The starting design was a minibinder of 74 residues, modelled with its helices lying against a largely helical surface of a DUF3846 domain-containing protein from Microbacterium.

Target sequence: MVQGIIIPADNTAPLRAAILDSLEDYQRAVGGWIEAVDIPDLGVTIYVNEEGLIRDLPFNRRATFLWRFHVPQARDARLVGDIVVVGLADDDGENTELPEDLR

Starting design: MRSPYIAFSRLLLDGSPEAMEVVQAYADGELDPDELEEIIEEAARAIAEAEDPEERSEALRRLLARQLRRRRRR

This is the structural model for those sequences.
């Protein structure tokens, strides 16, 4: 299990600490099936609802601009729905704890 | 440079509209990489110099708004 955060799409809602142990924990946090997006320069992976645009989930400003800032290729991207952030996967493919500076 | 980028990432996570405008201006080509780096470094210094969270937030808001105004006049 790893400690991460949830960035709610509701911009008035504070970031929430989260403990992610199983796939179900990630799926519950985003409200469905997940897609991973790595941000190596920040040392994190974000998980998004892979059907978020089809389901018309609300725009996530904080997650979207975090992604655009660190990944130039994402400058036109839109992330939607609640977003989970954890540390990048280790050599065994397991995600790691969220970097302390981001907690 | 990693440390200033992390500090700016905190502003984005905190929901700073001014930080988001900086990122958007860069994405739109209104800032070049050197200008972006200068803004990020100024923000990091302001964060390091602030004594409390409220003063830090207000100082950063004013700094970033000033930088955006400066660039728009070009």

On the binder's first helix, Y5, F8 and L12 gathered around the target's F69, while L13 reached a hydrophobic patch formed by the target's I7, L15 and L66. Binder I6 rested against target D101, and binder S9 and R10 made hydrogen bonds to target H70 and the backbone of target L102, respectively. From the second helix, M20, V23 and Q24 covered the target's F65 and its neighbors, and A27 met the target's R75. The third helix added I40, also against target F69.

Nothing here was measured: all structures were predicted, and each statement about binding rests on a computed assessment of the modelled interface. Each mutant was compared with the parent, meaning the best design up to that point.

The first mutant combined E37D, I40V and L64F, and it was a better predicted binder than the starting design. Only position 40, on the third helix, touched the target, and the smaller valine kept isoleucine's contact with target F69. Positions 37 and 64 had no steady contact before or after. Binder L36 now also reached F69, which suggests that the third helix had settled more closely around that ring, although no one substitution could be credited. All three were carried forward in the new parent.

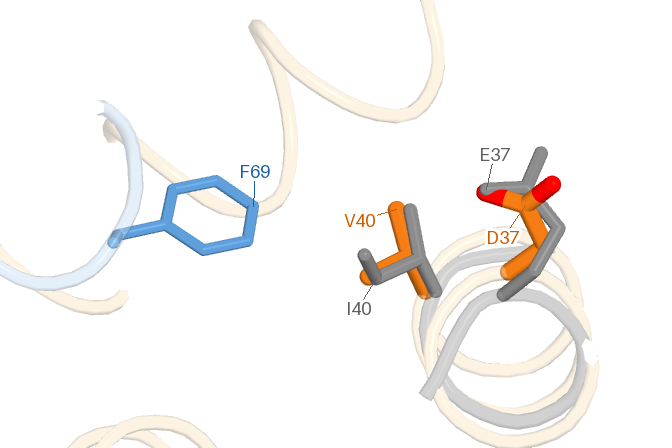
I40V and E37D are shown with target F69, with old side chains in gray, new ones in orange and target residues in blue. The close-ups each come from a single predicted structure, whose polar contacts are dashed; the text follows the consensus of the predictions, so the two can differ.

With Y5I, D14E and A27P, predicted affinity was far lower, and the mutant could not be placed reliably on the target. In the parent, Y5 lay against target F69, D14 made no steady contact, and A27 both touched target R75 and hydrogen-bonded to it through its backbone. Isoleucine removed an aromatic ring from the interface, and proline, which lacks a backbone NH, tends to distort helices. Either could have contributed.

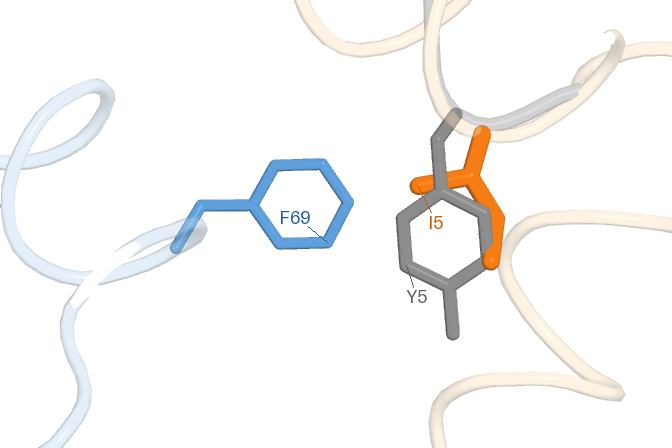
Y5I is shown beside target F69, with the mutant laid onto the parent's pose.

The single substitution L36F, on the third helix, was predicted to impair binding. Phenylalanine touched target F69 as leucine had, but binder L13 lost its contact with target L15. The larger, stiffer side chain may have fitted less well among the residues surrounding F69, shifting the binder slightly. Leucine was kept.

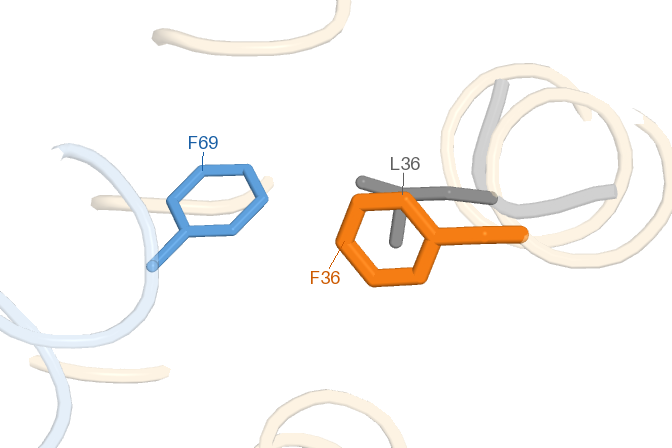
L36F is shown beside target F69.

Y5L, F8L and D14P together gave a much poorer predicted binder, with no trustworthy model of the complex. Both Y5 and F8 had pressed against target F69, so the leucines preserved hydrophobic character while removing the rings. Position 14 had no steady contact, but a proline there could have disturbed the first helix. This mutant could not separate those effects.

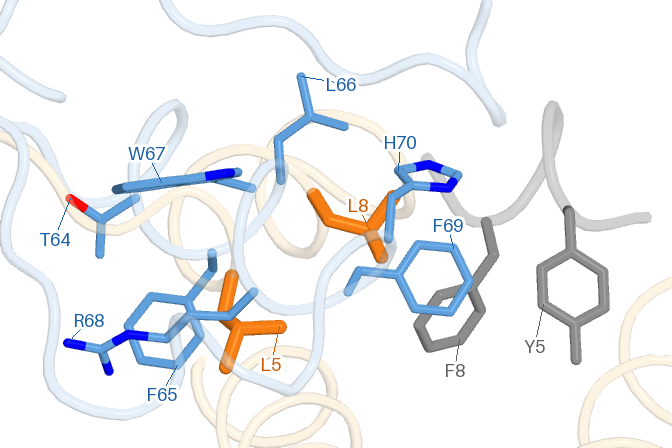
F8L and Y5L are shown with the target's T64 to H70, with the mutant laid onto the parent's pose.

For L13F, V23A and V40I, the last restoring the starting residue, the predicted effect was strongly negative. F13 kept leucine's contacts with target I7, L15 and L66 and extended to target I5 and L102. Binder S9 and L12 also gained contacts, with target L42 and L66, respectively. On the second helix, however, V23 had spanned target F65, R68 and F69, whereas alanine reached only F69. Position 40 stayed against F69. A gap at position 23 or crowding at position 13 may have outweighed the gains, a reminder that touching more residues need not mean fitting better.

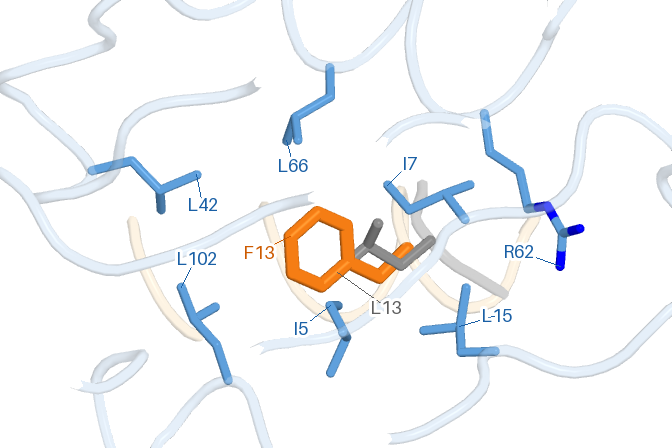
L13F is shown among target I5, I7, L15, L42, R62, L66 and L102.

Predicted affinity was lower with A27L, on the second helix. Alanine had sat against target R75, with a backbone hydrogen bond to it, whereas leucine lay against target F59, R61, T64, F65 and R68. Binder R2 gained a salt bridge to target D101, and binder I6 reached target L42. Meanwhile, binder L12, M20 and V23 lost their contacts with target F69, F65 and R68, respectively. The binder appeared to have shifted to accommodate the leucine, at the expense of its central packing.

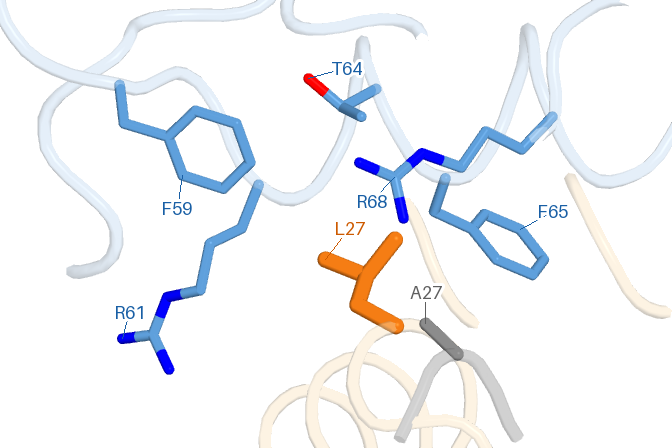
A27L is shown with target F59, R61, T64, F65 and R68, with the old binder laid onto the new pose.

M20V, in the same helix, left predicted affinity essentially unchanged. The long methionine had reached target R61, R62 and F65, while valine touched only F65. The contacts with the arginines therefore seemed dispensable, at least with a hydrophobic group still facing F65. The parent retained M20.

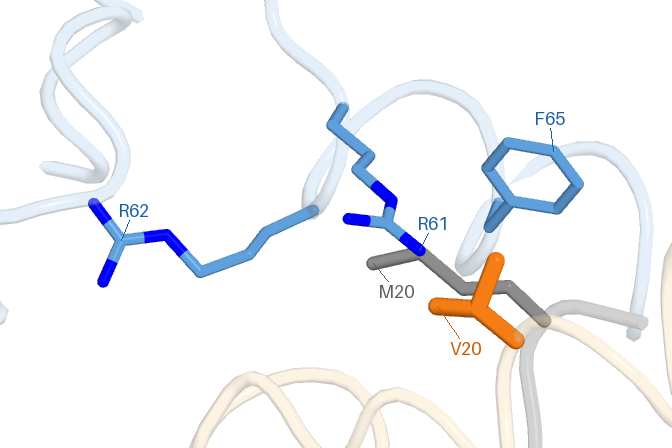
M20V is shown with target R61, R62 and F65.

The combination of R10Y, L13D and D14Q, all on the first helix, was predicted to impair binding severely, and its position on the target was uncertain. R10 had hydrogen-bonded to the backbone of target L102, and D14 had no steady partner. L13D put a charge where leucine had faced target I7, L15 and L66. Burying a carboxylate among hydrocarbon side chains is costly, making this a plausible cause, though it was not tested alone.

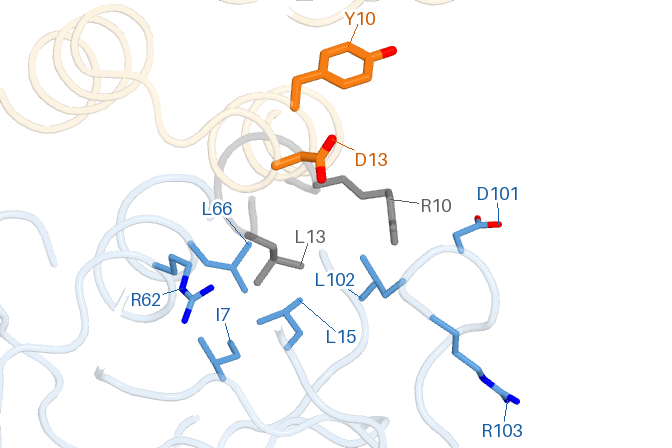
L13D and R10Y are shown near target I7, L15, R62, L66 and D101 to R103, with the mutant laid onto the parent's pose.

A mutant carrying F8L, A27P and D28N was a far poorer predicted binder and yielded no dependable complex. In the parent, F8 touched target F69, while A27 and D28 held target R75 through a backbone hydrogen bond and a salt bridge. Asparagine lacks the charge for that bridge, and proline could have bent the helix beside it. Two parts of the interface were altered at once, so the cause remained unresolved.

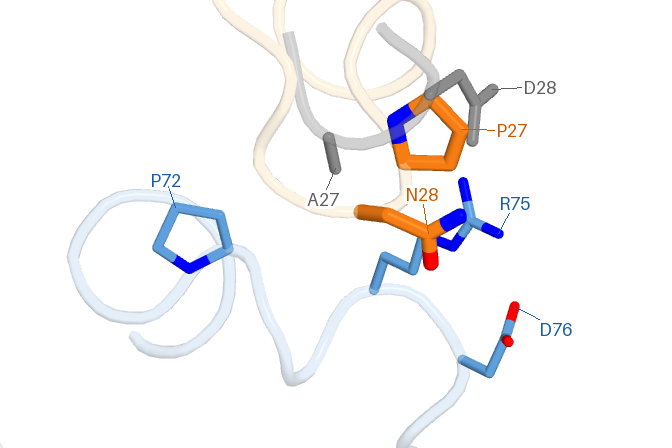
A27P and D28N are shown near target P72, R75 and D76, with the mutant laid onto the parent's pose.

F8I on its own had a negative predicted effect. Isoleucine still touched target F69, but binder L36 and V40 no longer did. The flat phenylalanine ring may thus have helped arrange the first and third helices around F69 in a way that a branched aliphatic side chain could not.

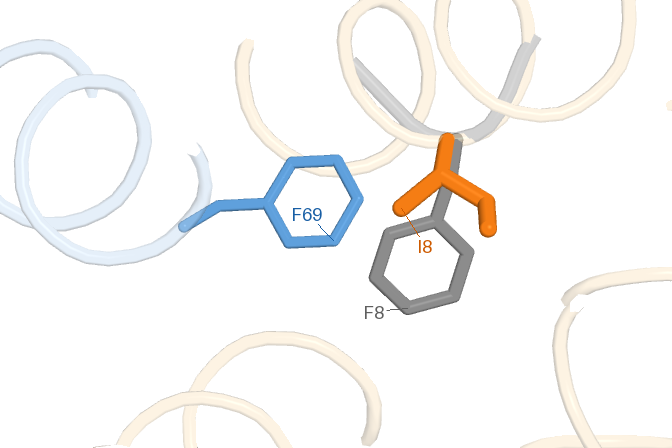
F8I is shown beside target F69.

When the same position received F8H, predicted affinity was much lower, and no convincing bound arrangement emerged. Histidine offered a ring in place of the phenylalanine that had met target F69, but a smaller and more polar one. Together with the isoleucine result, this suggested that position 8 needed both aromatic shape and hydrophobicity.

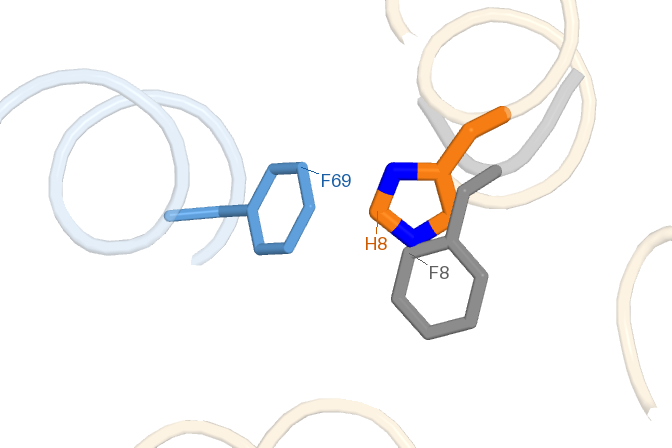
F8H is shown beside target F69.

Y26W, on the second helix, was predicted to improve binding. Tyrosine had rested on P72, in a target loop, and tryptophan kept that partner. Proline rings pack well against aromatic faces, and the broader indole probably covered this one more fully. W26 joined D37, V40 and F64 in the new parent.

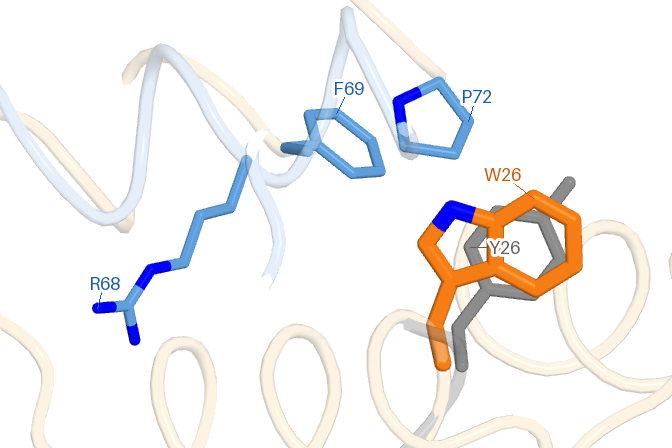
Y26W is shown with target R68, F69 and P72.

Introduced into this parent, L36F made a much poorer predicted binder. Both leucine and phenylalanine touched target F69, so the contacts did not explain the size of the loss. The direction matched the earlier L36F mutant, consistent with leucine fitting this space better in either background.

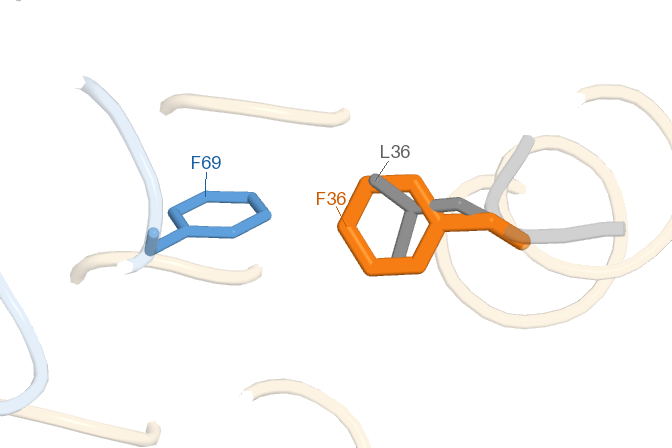
L36F, in the W26 parent, is shown beside target F69.

The predicted effect of A27H was roughly neutral. Histidine kept the contact with target R75 but lost the backbone hydrogen bond to it, instead touching target R68 and hydrogen-bonding to its backbone. Binder R10 gained a hydrogen bond to the backbone of target R103, while binder Q24 lost its packing against target F65. These exchanges may have balanced out. Since histidine was tolerated, size alone was unlikely to explain the earlier leucine result, and polarity or shape may have mattered. Alanine stayed in the parent.

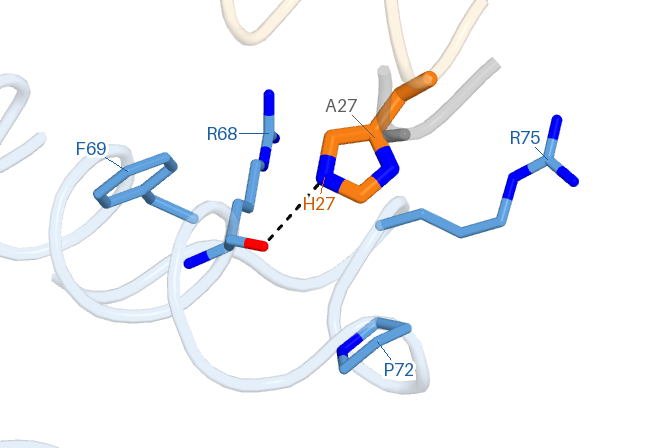
A27H is shown with target R68, F69, P72 and R75.

Y5M, on the first helix, was predicted to impair binding greatly. Tyrosine had lain against target F69, and methionine reached target D41 and H70 as well as F69. The wider reach evidently did not replace what tyrosine supplied, perhaps a rigid aromatic face. That reading also fitted the earlier mutants containing Y5I and Y5L, although both carried other substitutions.

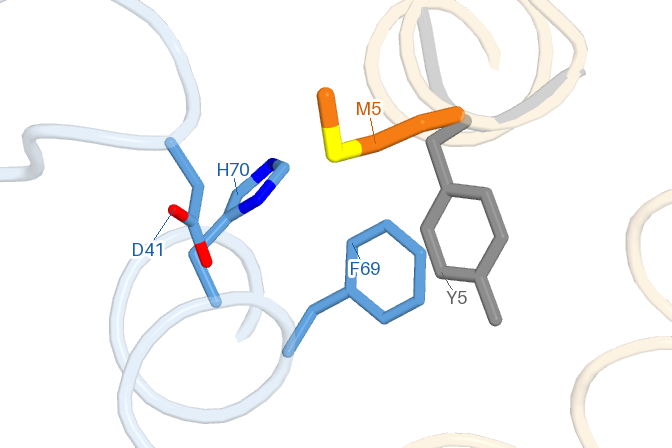
Y5M is shown with target D41, F69 and H70.

Predicted affinity was far lower for S9A, L13M and V23L together, and the binder could not be positioned with confidence. Alanine removed the hydroxyl with which S9 had hydrogen-bonded to target H70. Methionine changed the shape presented to target I7, L15 and L66, and leucine added bulk where V23 had fitted against target F65, R68 and F69. Each substitution was chemically modest, and their separate contributions were unknown.

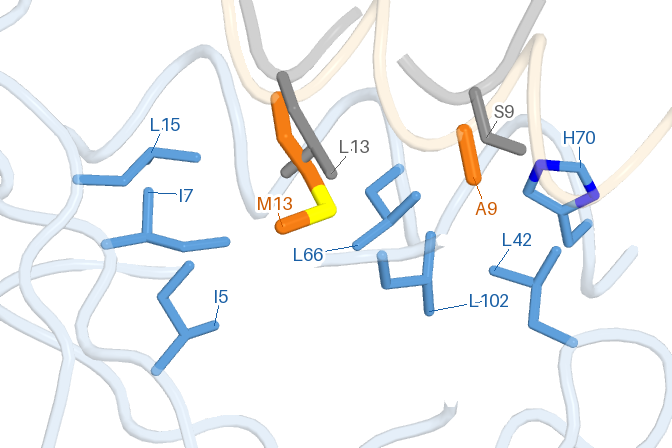
L13M and S9A are shown near target I5, I7, L15, L42, L66, H70 and L102.

P33S, on the third helix, had a strongly negative predicted effect. Neither proline nor serine made steady contact with the target, but binder A27 lost its backbone hydrogen bond to target R75. Proline may have stiffened the start of the third helix and so helped position the end of the second, although the contacts gave only a partial explanation.

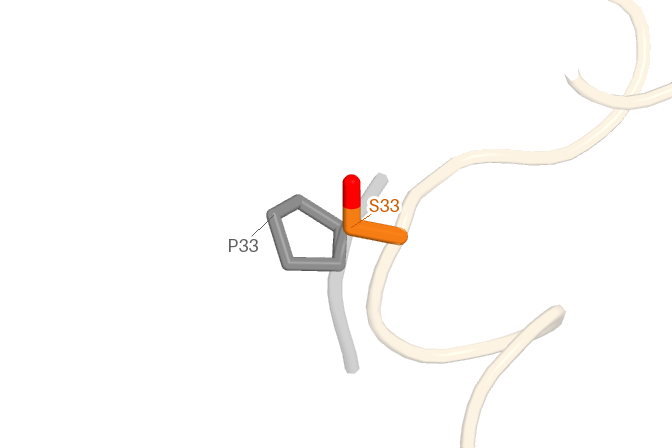
P33S is shown, with no target residue close enough to be drawn.

The best design overall was therefore the parent carrying Y26W, E37D, I40V and L64F, a far better predicted binder than the starting design, with a confidently modelled interface.

Final design: MRSPYIAFSRLLLDGSPEAMEVVQAWADGELDPDELDEIVEEAARAIAEAEDPEERSEALRRLFARQLRRRRRR

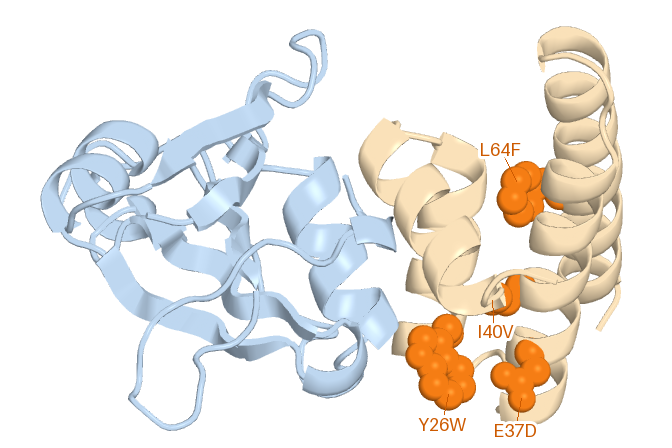
The final complex is shown with the target in pale blue, the binder in pale orange and the side chains that differ from the start as orange spheres.

For this target, the predictions favored a close hydrophobic enclosure of its F69, built from aromatic binder residues Y5 and F8 and aliphatic L12, V23, L36 and V40. They also favored a broad aromatic side chain at binder position 26, over target P72. The best design kept L13 against target I7, L15 and L66, S9 hydrogen-bonded to target H70, and D28 paired with target R75, though these positions were changed only in combinations. There was some latitude at binder position 20, where methionine or valine served against target F65, and at position 27, where alanine or histidine served beside target R75.

The predictions disfavored replacing the rings at binder positions 5 and 8 with aliphatic or smaller polar side chains, placing phenylalanine at 36 or leucine at 27, and removing P33, despite its lack of steady target contact. More tentatively, they argued against a charge at position 13 and against new prolines in the first two helices. Throughout, they tended to reward a good fit around target F69 over simply reaching more of the target.